# Side-chain substitutions in a minibinder against a Nocardia protein

The starting design was an 85-residue minibinder that lay with its third and fourth helices against a largely helical surface of the target, a protein-tyrosine-phosphatase-like N-terminal domain-containing protein from Nocardia.

Target sequence: MTDSPVDSDRQYSDLTLDQQLALRAAADRLTEEFAGVARENVVNDLLHAAYDHIADHANFDNFVPLLAERYTRELLHAADEQRTGGRSTTDA

Starting binder: SLSDSEKKDLIVKFLMGKLESITPDTIDSITDEGLRRLKSFGISRRMWRLAAKYLLEAKLAGNSDRKIRALLAPIANVAIAANNN

In silico complex, binder last:
């Protein structure tokens, strides 16, 4: 069925170059922004899962990386609040 | 006590068990149930609510159970990892 070495049906090898670059850039931004909250592999796992979820039913494929980044940022922000005790500070 | 992997599995199992009953009107009750039943995991109400929200969105999008679990697993992982910081 698939030529991928992974059993997951989430494969990014078919993405356009523009989509691959957008996801790489999003992962870099999130990893930097949430350093100390989540490690790079956790950020990547969230971003790819959000992308796959959104892409399955997206009407406008070129917006999917931005939406995936937004979903991931919401989760990472909540994780950061959980780690800092849920403070509503100006730096949040 | 439970390992991080076991905690992650229980979070995903809990949320998948709510898949049939989740609606926009039950998100808060499901959130509060997760917070209550898995209280010792230290997961915030906001994190539980986001997990429930994304469960509902995946249900409404027609995602398969496998894709829903694939979405929930990294969410559970980040919730546990943030607590272990």
């Amino acid at each position: 069925m698939t030529d991928s070495p992974v059993d997951s049906d989430r494969q990014y090898s078919d993405l356009t170059l523009d989509q691959q670059l957008a996801l790489r850039a999003a992962a870099d931004r999130l990893t930097e922004e949430f350093a100390g909250v989540a490690r790079e592999n956790v950020v990547n796992d969230l971003l790819h899962a959000a992308y796959d979820h959104i892409a399955d039913h997206a009407n406008f494929d070129n917006f999917v990386p931005l939406l995936a980044e937004r979903y991931t940022r919401e989760l990472l922000h909540a994780a950061d609040e959980q780690r800092t005790g849920g403070r509503s500070t100006t730096d949040a | 006590s439970l390992s991080d992997s076991e905690k992650k599995d229980l979070i995903v199992k809990f949320l998948m068990g709510k898949l049939e009953s989740i609606t926009p009107d039950t998100i808060d009750s499901i959130t509060d149930e997760g917070l209550r039943r898995l209280k010792s995991f230290g997961i915030s109400r906001r994190m539980w609510r986001l997990a429930a929200k994304y469960l509902l969105e995946a249900k409404l999008a027609g995602n398969s159970d496998r894709k829903i679990r694939a979405l929930l697993a990294p969410i559970a992982n980040v919730a546990i990892a943030a607590n272990n910081n």

The binder's Met47, Leu50, Ile75 and Val78 covered a hydrophobic patch that included the target's Val42, Leu46, Leu75, Ala78 and Ala79. Around it, the binder's Arg46 and Lys67 formed salt bridges with the target's Glu81 and Asp56, respectively.

All structures and effects described here came from computational prediction, not from experiment. Each variant was made from, and compared with, the best design so far, called the template.

## 1. Position 74

Changing proline 74 to alanine was predicted to strengthen binding. In the binder's fourth helix, proline had rested against the target's Asp45, Leu46 and Ala49, whereas alanine kept only Leu46. Alanine restores a backbone NH and suits helices, which may have outweighed the smaller contact. Elsewhere, binder Asn83 gained a hydrogen bond to target Gln82, while binder Tyr54 lost one to the backbone of target Tyr71. This variant became the template.

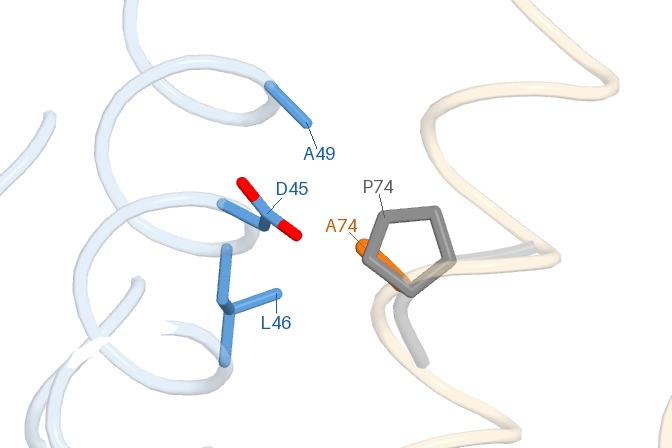
Proline 74 to alanine, with the old side chain in gray, the new one in orange and the target's Asp45, Leu46 and Ala49 in blue. In every panel, a dashed line is a polar contact in that particular model; the discussion ignores those that don't recur across predictions.

## 2. Position 57

Substituting glutamate 57 to valine was predicted to weaken binding greatly. From the third helix, glutamate had hydrogen-bonded to the target's His53 and Tyr71. Valine offers no polar group and favors helices less, and no reliable complex emerged.

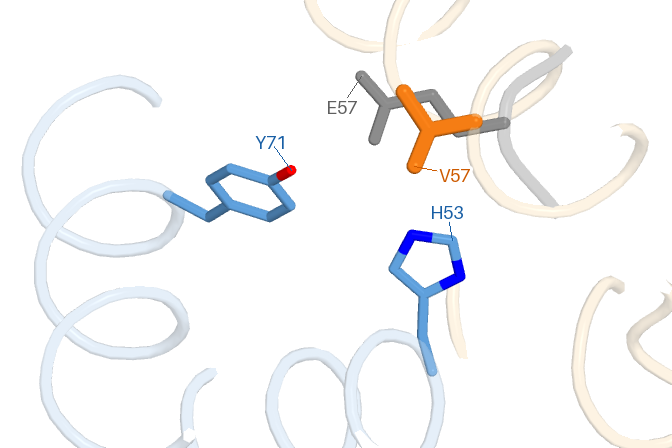
Glutamate 57 to valine, near target His53 and Tyr71.

## 3. Position 54

With tyrosine 54 to leucine, predicted binding weakened sharply. This third-helix tyrosine had lain against the target's Tyr71 and Leu75 and hydrogen-bonded to its Glu74. The variant could not be placed with confidence, so the missing hydroxyl is only a possible cause.

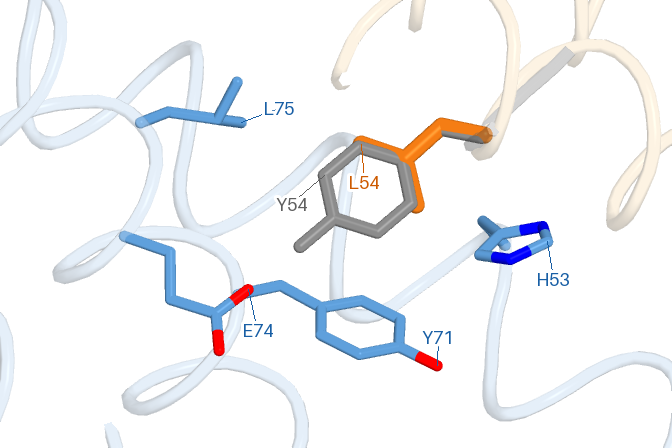
Tyrosine 54 to leucine, with target Tyr71, Glu74 and Leu75.

## 4. Positions 22 and 54

Together, isoleucine 22 to valine and tyrosine 54 to serine were predicted to strengthen binding greatly. Loop position 22 made no lasting target contact with either side chain. Serine gave up tyrosine's contacts but hydrogen-bonded to target Tyr71, which also gained packing from binder Leu71 and lost its bond to binder Glu57. A small hydroxyl side chain may have allowed a closer fit, although neither substitution was tested alone. Both entered the template.

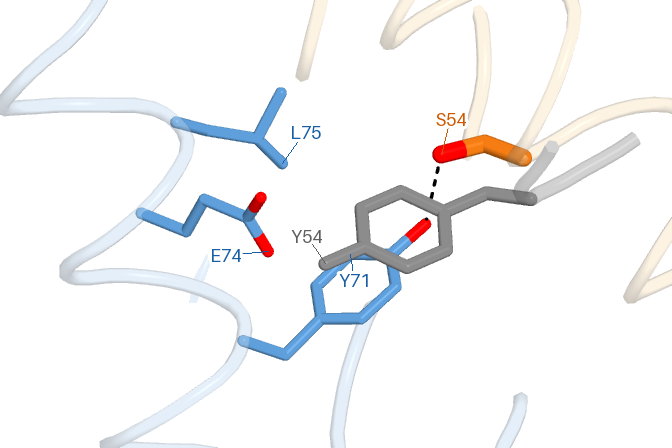
Tyrosine 54 to serine, with target Tyr71, Glu74 and Leu75.

## 5. Positions 50, 54 and 57

Combining leucine 50 to alanine, serine 54 to alanine and glutamate 57 to isoleucine was predicted to weaken binding severely. These third-helix substitutions removed the leucine that covered target Glu74 and Leu75, the hydroxyl that bonded to target Tyr71, and a charge near target His53. No dependable binding arrangement was found, and any of them could have contributed.

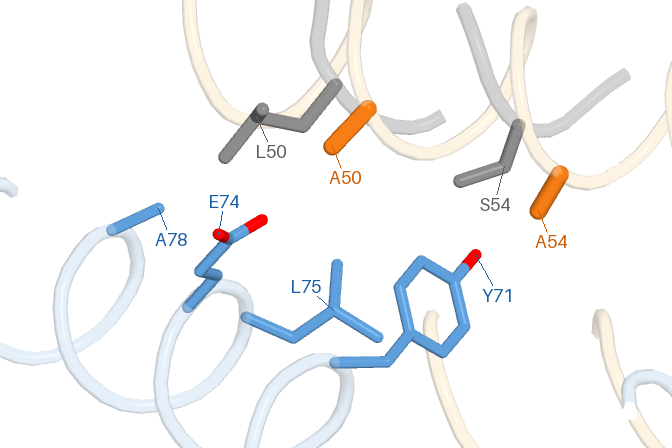
Leucine 50 to alanine and serine 54 to alanine, facing target Tyr71, Glu74 and Leu75.

## 6. Positions 63 and 81

Asparagine 63 to lysine with alanine 81 to glutamate weakened predicted binding. The loop asparagine had hydrogen-bonded to target His53 and Asp56; lysine formed salt bridges with target Asp52 and Asp56. In the fourth helix, glutamate kept alanine's contact with target Ala38 and added a salt bridge to target Arg39. However, binder Lys67 lost packing on target Asp56, and binder Leu71 on target Tyr71. The new charge pairs may have come at the expense of the existing fit.

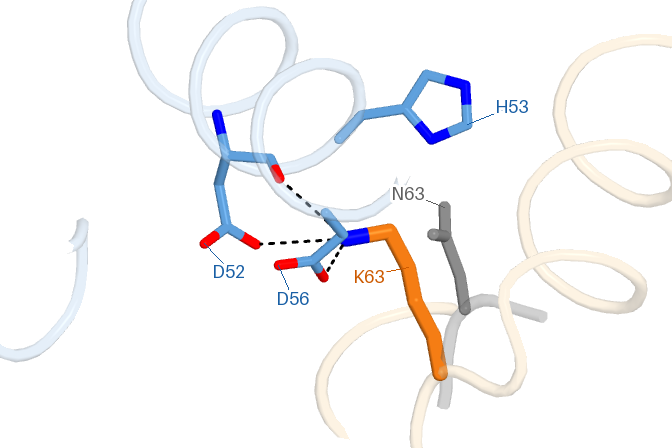
Asparagine 63 to lysine, near target Asp52, His53 and Asp56.

## 7. Positions 50, 54 and 61

The variant with leucine 50 to valine, serine 54 to lysine and alanine 61 to serine was predicted to bind far more weakly. Valine kept target Leu75 but no longer reached target Glu74. Lysine traded serine's hydrogen bond for packing on target Tyr71 and Leu75 and a salt bridge to that glutamate. Position 61 only grazed target His53 and His57 either way. Poorer fit along the third helix is plausible, but the effects could not be separated.

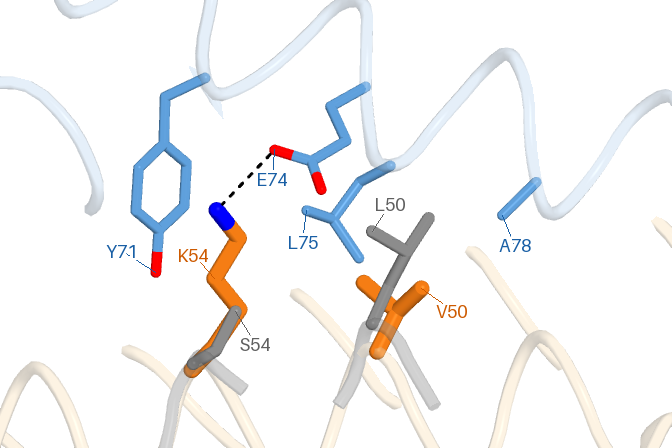
Leucine 50 to valine and serine 54 to lysine, with target Tyr71, Glu74 and Leu75.

## 8. Positions 78 and 79

Valine 78 to isoleucine plus alanine 79 to glycine was predicted to weaken binding. Isoleucine met the same target residues as valine (Val42, Leu46 and Leu76), and glycine preserved the backbone hydrogen bond to target Gln82. The contacts therefore gave no explanation, though glycine may have loosened the fourth helix.

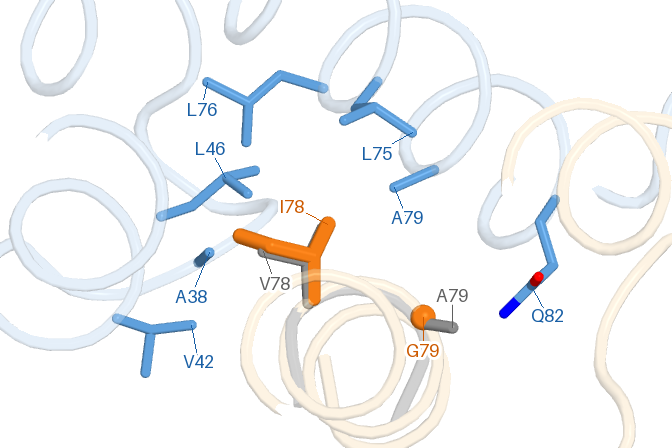
Valine 78 to isoleucine and alanine 79 to glycine, by target Val42, Leu46, Leu76 and Gln82.

## 9. Positions 43, 50 and 82

Predicted binding weakened greatly with isoleucine 43 to threonine, leucine 50 to threonine and alanine 82 to histidine. The loop isoleucine had only brushed target Gln82, while the leucine had covered target Leu75 and the fourth-helix alanine had sat against target Ala79. No credible complex resulted, perhaps because polar groups suited these last two hydrophobic spots poorly.

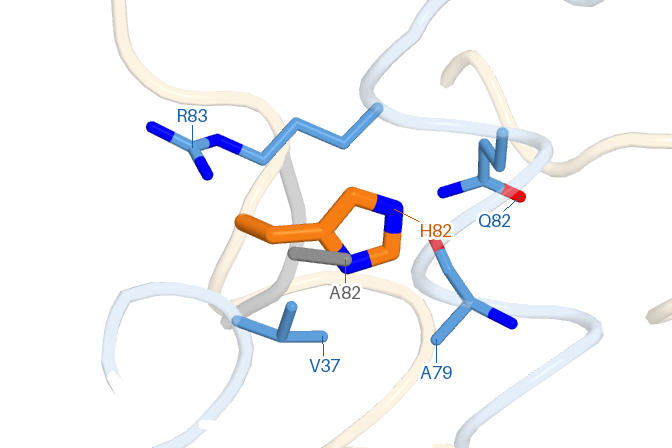
Alanine 82 to histidine, near target Ala79, Gln82 and Arg83.

## 10. Position 74

Alanine 74 to serine was predicted to weaken binding markedly. Serine still touched target Leu46, and the only contact lost was between binder Asn85 and target Gly36, which hardly explains so large an effect. A hydroxyl may be costly beside leucine, and serine, like proline, supports a helix less well than alanine.

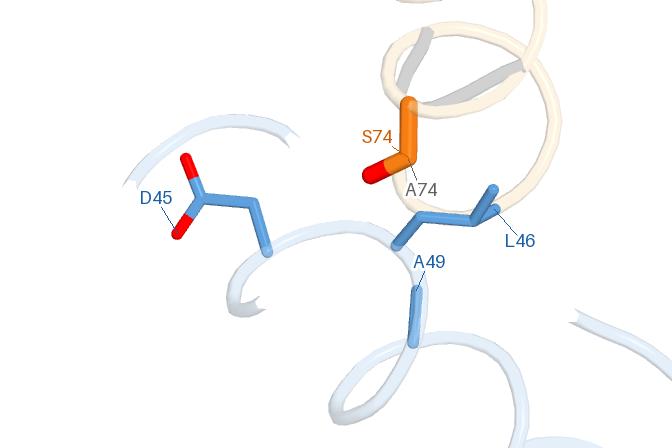
Alanine 74 to serine, opposite target Asp45, Leu46 and Ala49.

## 11. Position 50

Changing leucine 50 to tryptophan gave weaker predicted binding. The ring retained target Glu74 and Leu75 and also reached target Tyr71. However, binder Arg46 and Asn83 lost their hydrogen bonds to target His77 and Gln82, respectively, suggesting that the extra bulk shifted the binder.

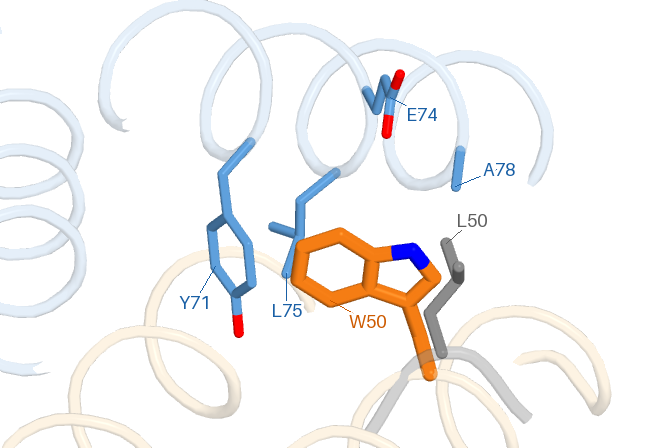
Leucine 50 to tryptophan, against target Tyr71, Glu74 and Leu75.

## 12. Position 67

Lysine 67 to tyrosine was expected to weaken binding drastically. From the fourth helix, lysine had lain against target Asp56 and formed a salt bridge with it. Neutral tyrosine cannot supply that pairing, which may be why the binder's placement became uncertain.

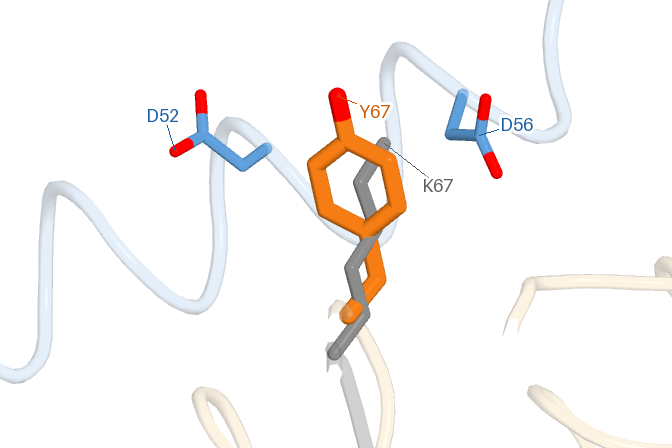
Lysine 67 to tyrosine, near target Asp52 and Asp56.

## 13. Positions 43 and 71

Pairing isoleucine 43 to valine with leucine 71 to lysine was predicted to weaken binding greatly. Position 43 had been peripheral, but the fourth-helix leucine had nestled among target Ala49, His53 and Tyr71. No reliable complex formed; burying a charge there is the likelier cause, though it was not isolated.

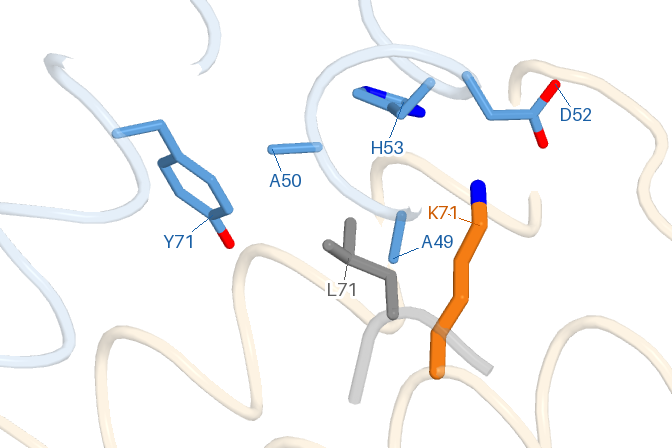
Leucine 71 to lysine, among target Ala49, His53 and Tyr71.

## 14. Positions 46, 67 and 82

Arginine 46 to leucine, lysine 67 to histidine and alanine 82 to serine together weakened predicted binding severely. The third-helix arginine had hydrogen-bonded to target His77 and paired with target Glu81, the lysine had paired with target Asp56, and the alanine had touched target Ala79. Losing salt bridges at opposite ends of the site may explain why no convincing arrangement remained.

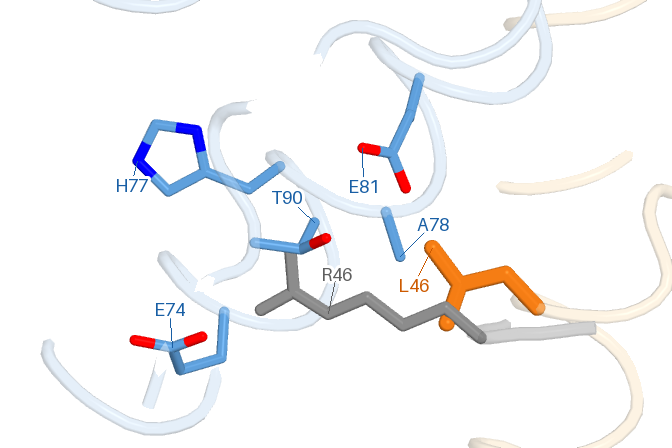
Arginine 46 to leucine, with target His77, Ala78 and Glu81.

## 15. Positions 42 and 47

Glycine 42 to lysine with methionine 47 to phenylalanine was predicted to weaken binding. Loop position 42 stayed at the fringe, near target Gln82. In the third helix, phenylalanine kept methionine's contacts with target Ala78 and Ala79 and added target Leu75. The contacts did not account for the decline, although a rigid ring may fit less well than flexible methionine.

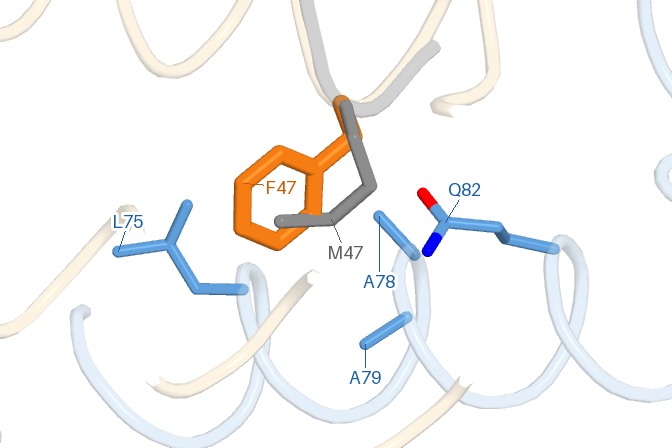
Methionine 47 to phenylalanine, over target Leu75, Ala78 and Ala79.

## 16. Position 57

With glutamate 57 to phenylalanine, binding was predicted to be much weaker. In this template glutamate only skimmed target His53 and Tyr71, and phenylalanine skimmed just the histidine, so direct contacts explained little. Considering valine's result too, this position seemed to prefer a polar or charged side chain.

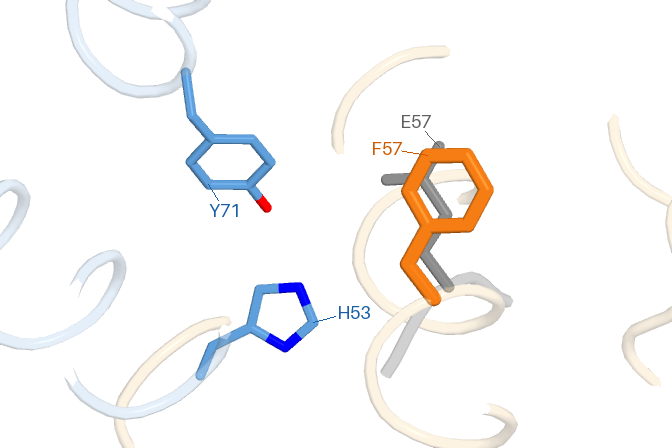
Glutamate 57 to phenylalanine, near target His53 and Tyr71.

## 17. Position 85

Asparagine 85 to aspartate weakened the computed binding. At the binder's C-terminus, asparagine had touched target Gly36 and hydrogen-bonded to the backbone of target Val37. Aspartate lost both and made only glancing contact with target Arg83, possibly because it lacks the amide's hydrogen-bond donor.

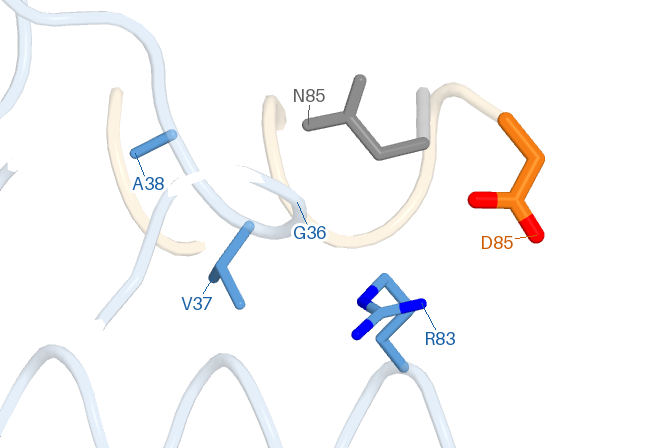
Asparagine 85 to aspartate, with target Gly36, Val37 and Arg83.

## 18. Positions 8, 42 and 63

Lysine 8 to arginine, glycine 42 to arginine and asparagine 63 to serine were jointly predicted to strengthen binding. Position 8, in the first helix, stayed clear of the target, and position 42 remained marginal beside target Gln82. Serine kept the hydrogen bond to target Asp56 but not that to target His53, and binder Asn85 lost contact with target Gly36. The contacts did not explain the gain, and no single substitution could be credited. All three were kept.

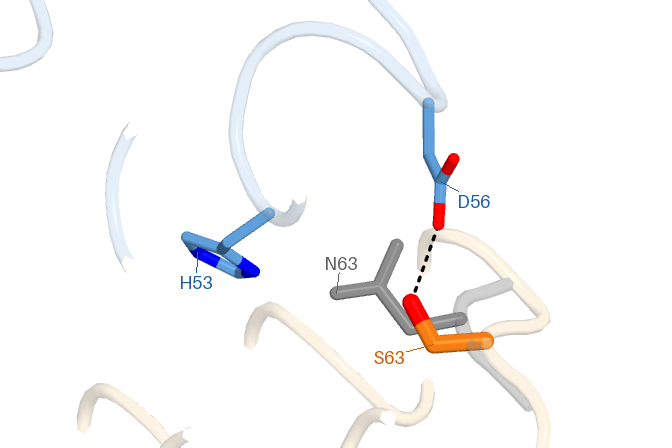
Asparagine 63 to serine, near target His53 and Asp56.

## What the target wants from a binder

Variant 18 was the best overall, predicted to bind far more strongly than the starting design, with a confidently modelled interface. It carried Arg8, Val22, Arg42, Ser54, Ser63 and Ala74 in place of the original residues.

Final binder: SLSDSEKRDLIVKFLMGKLESVTPDTIDSITDEGLRRLKSFRISRRMWRLAAKSLLEAKLAGSSDRKIRALLAAIANVAIAANNN

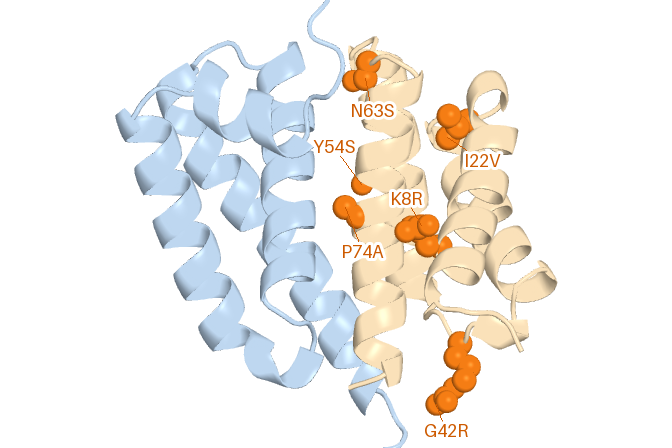
The final complex, with the target in pale blue, the binder in pale orange and the side chains that differ from the start as orange spheres.

The predictions favored a hydrophobic center of moderate bulk: binder Met47, Leu50, Leu71, Ile75 and Val78 over the target surface around Leu46, Tyr71, Leu75 and Ala78. Small residues completed the fit, with alanine at binder positions 74 and 82 and a serine at 54 bonded to target Tyr71.

At the rim, they favored positive side chains at binder positions 46 and 67, facing target Glu81 and Asp56, along with glutamate at 57, a short polar residue at 63 and asparagine at 85. Several of these preferences rested on combined substitutions and remained tentative.

The predictions argued against hydrophobic residues at binder position 57, leucine at 54, tryptophan at 50, serine at 74 and loss of the charge at 67. Variants that shortened Leu50 or put a charge at 71 also fared poorly, and extra salt bridges or wider packing did not by themselves ensure stronger predicted binding.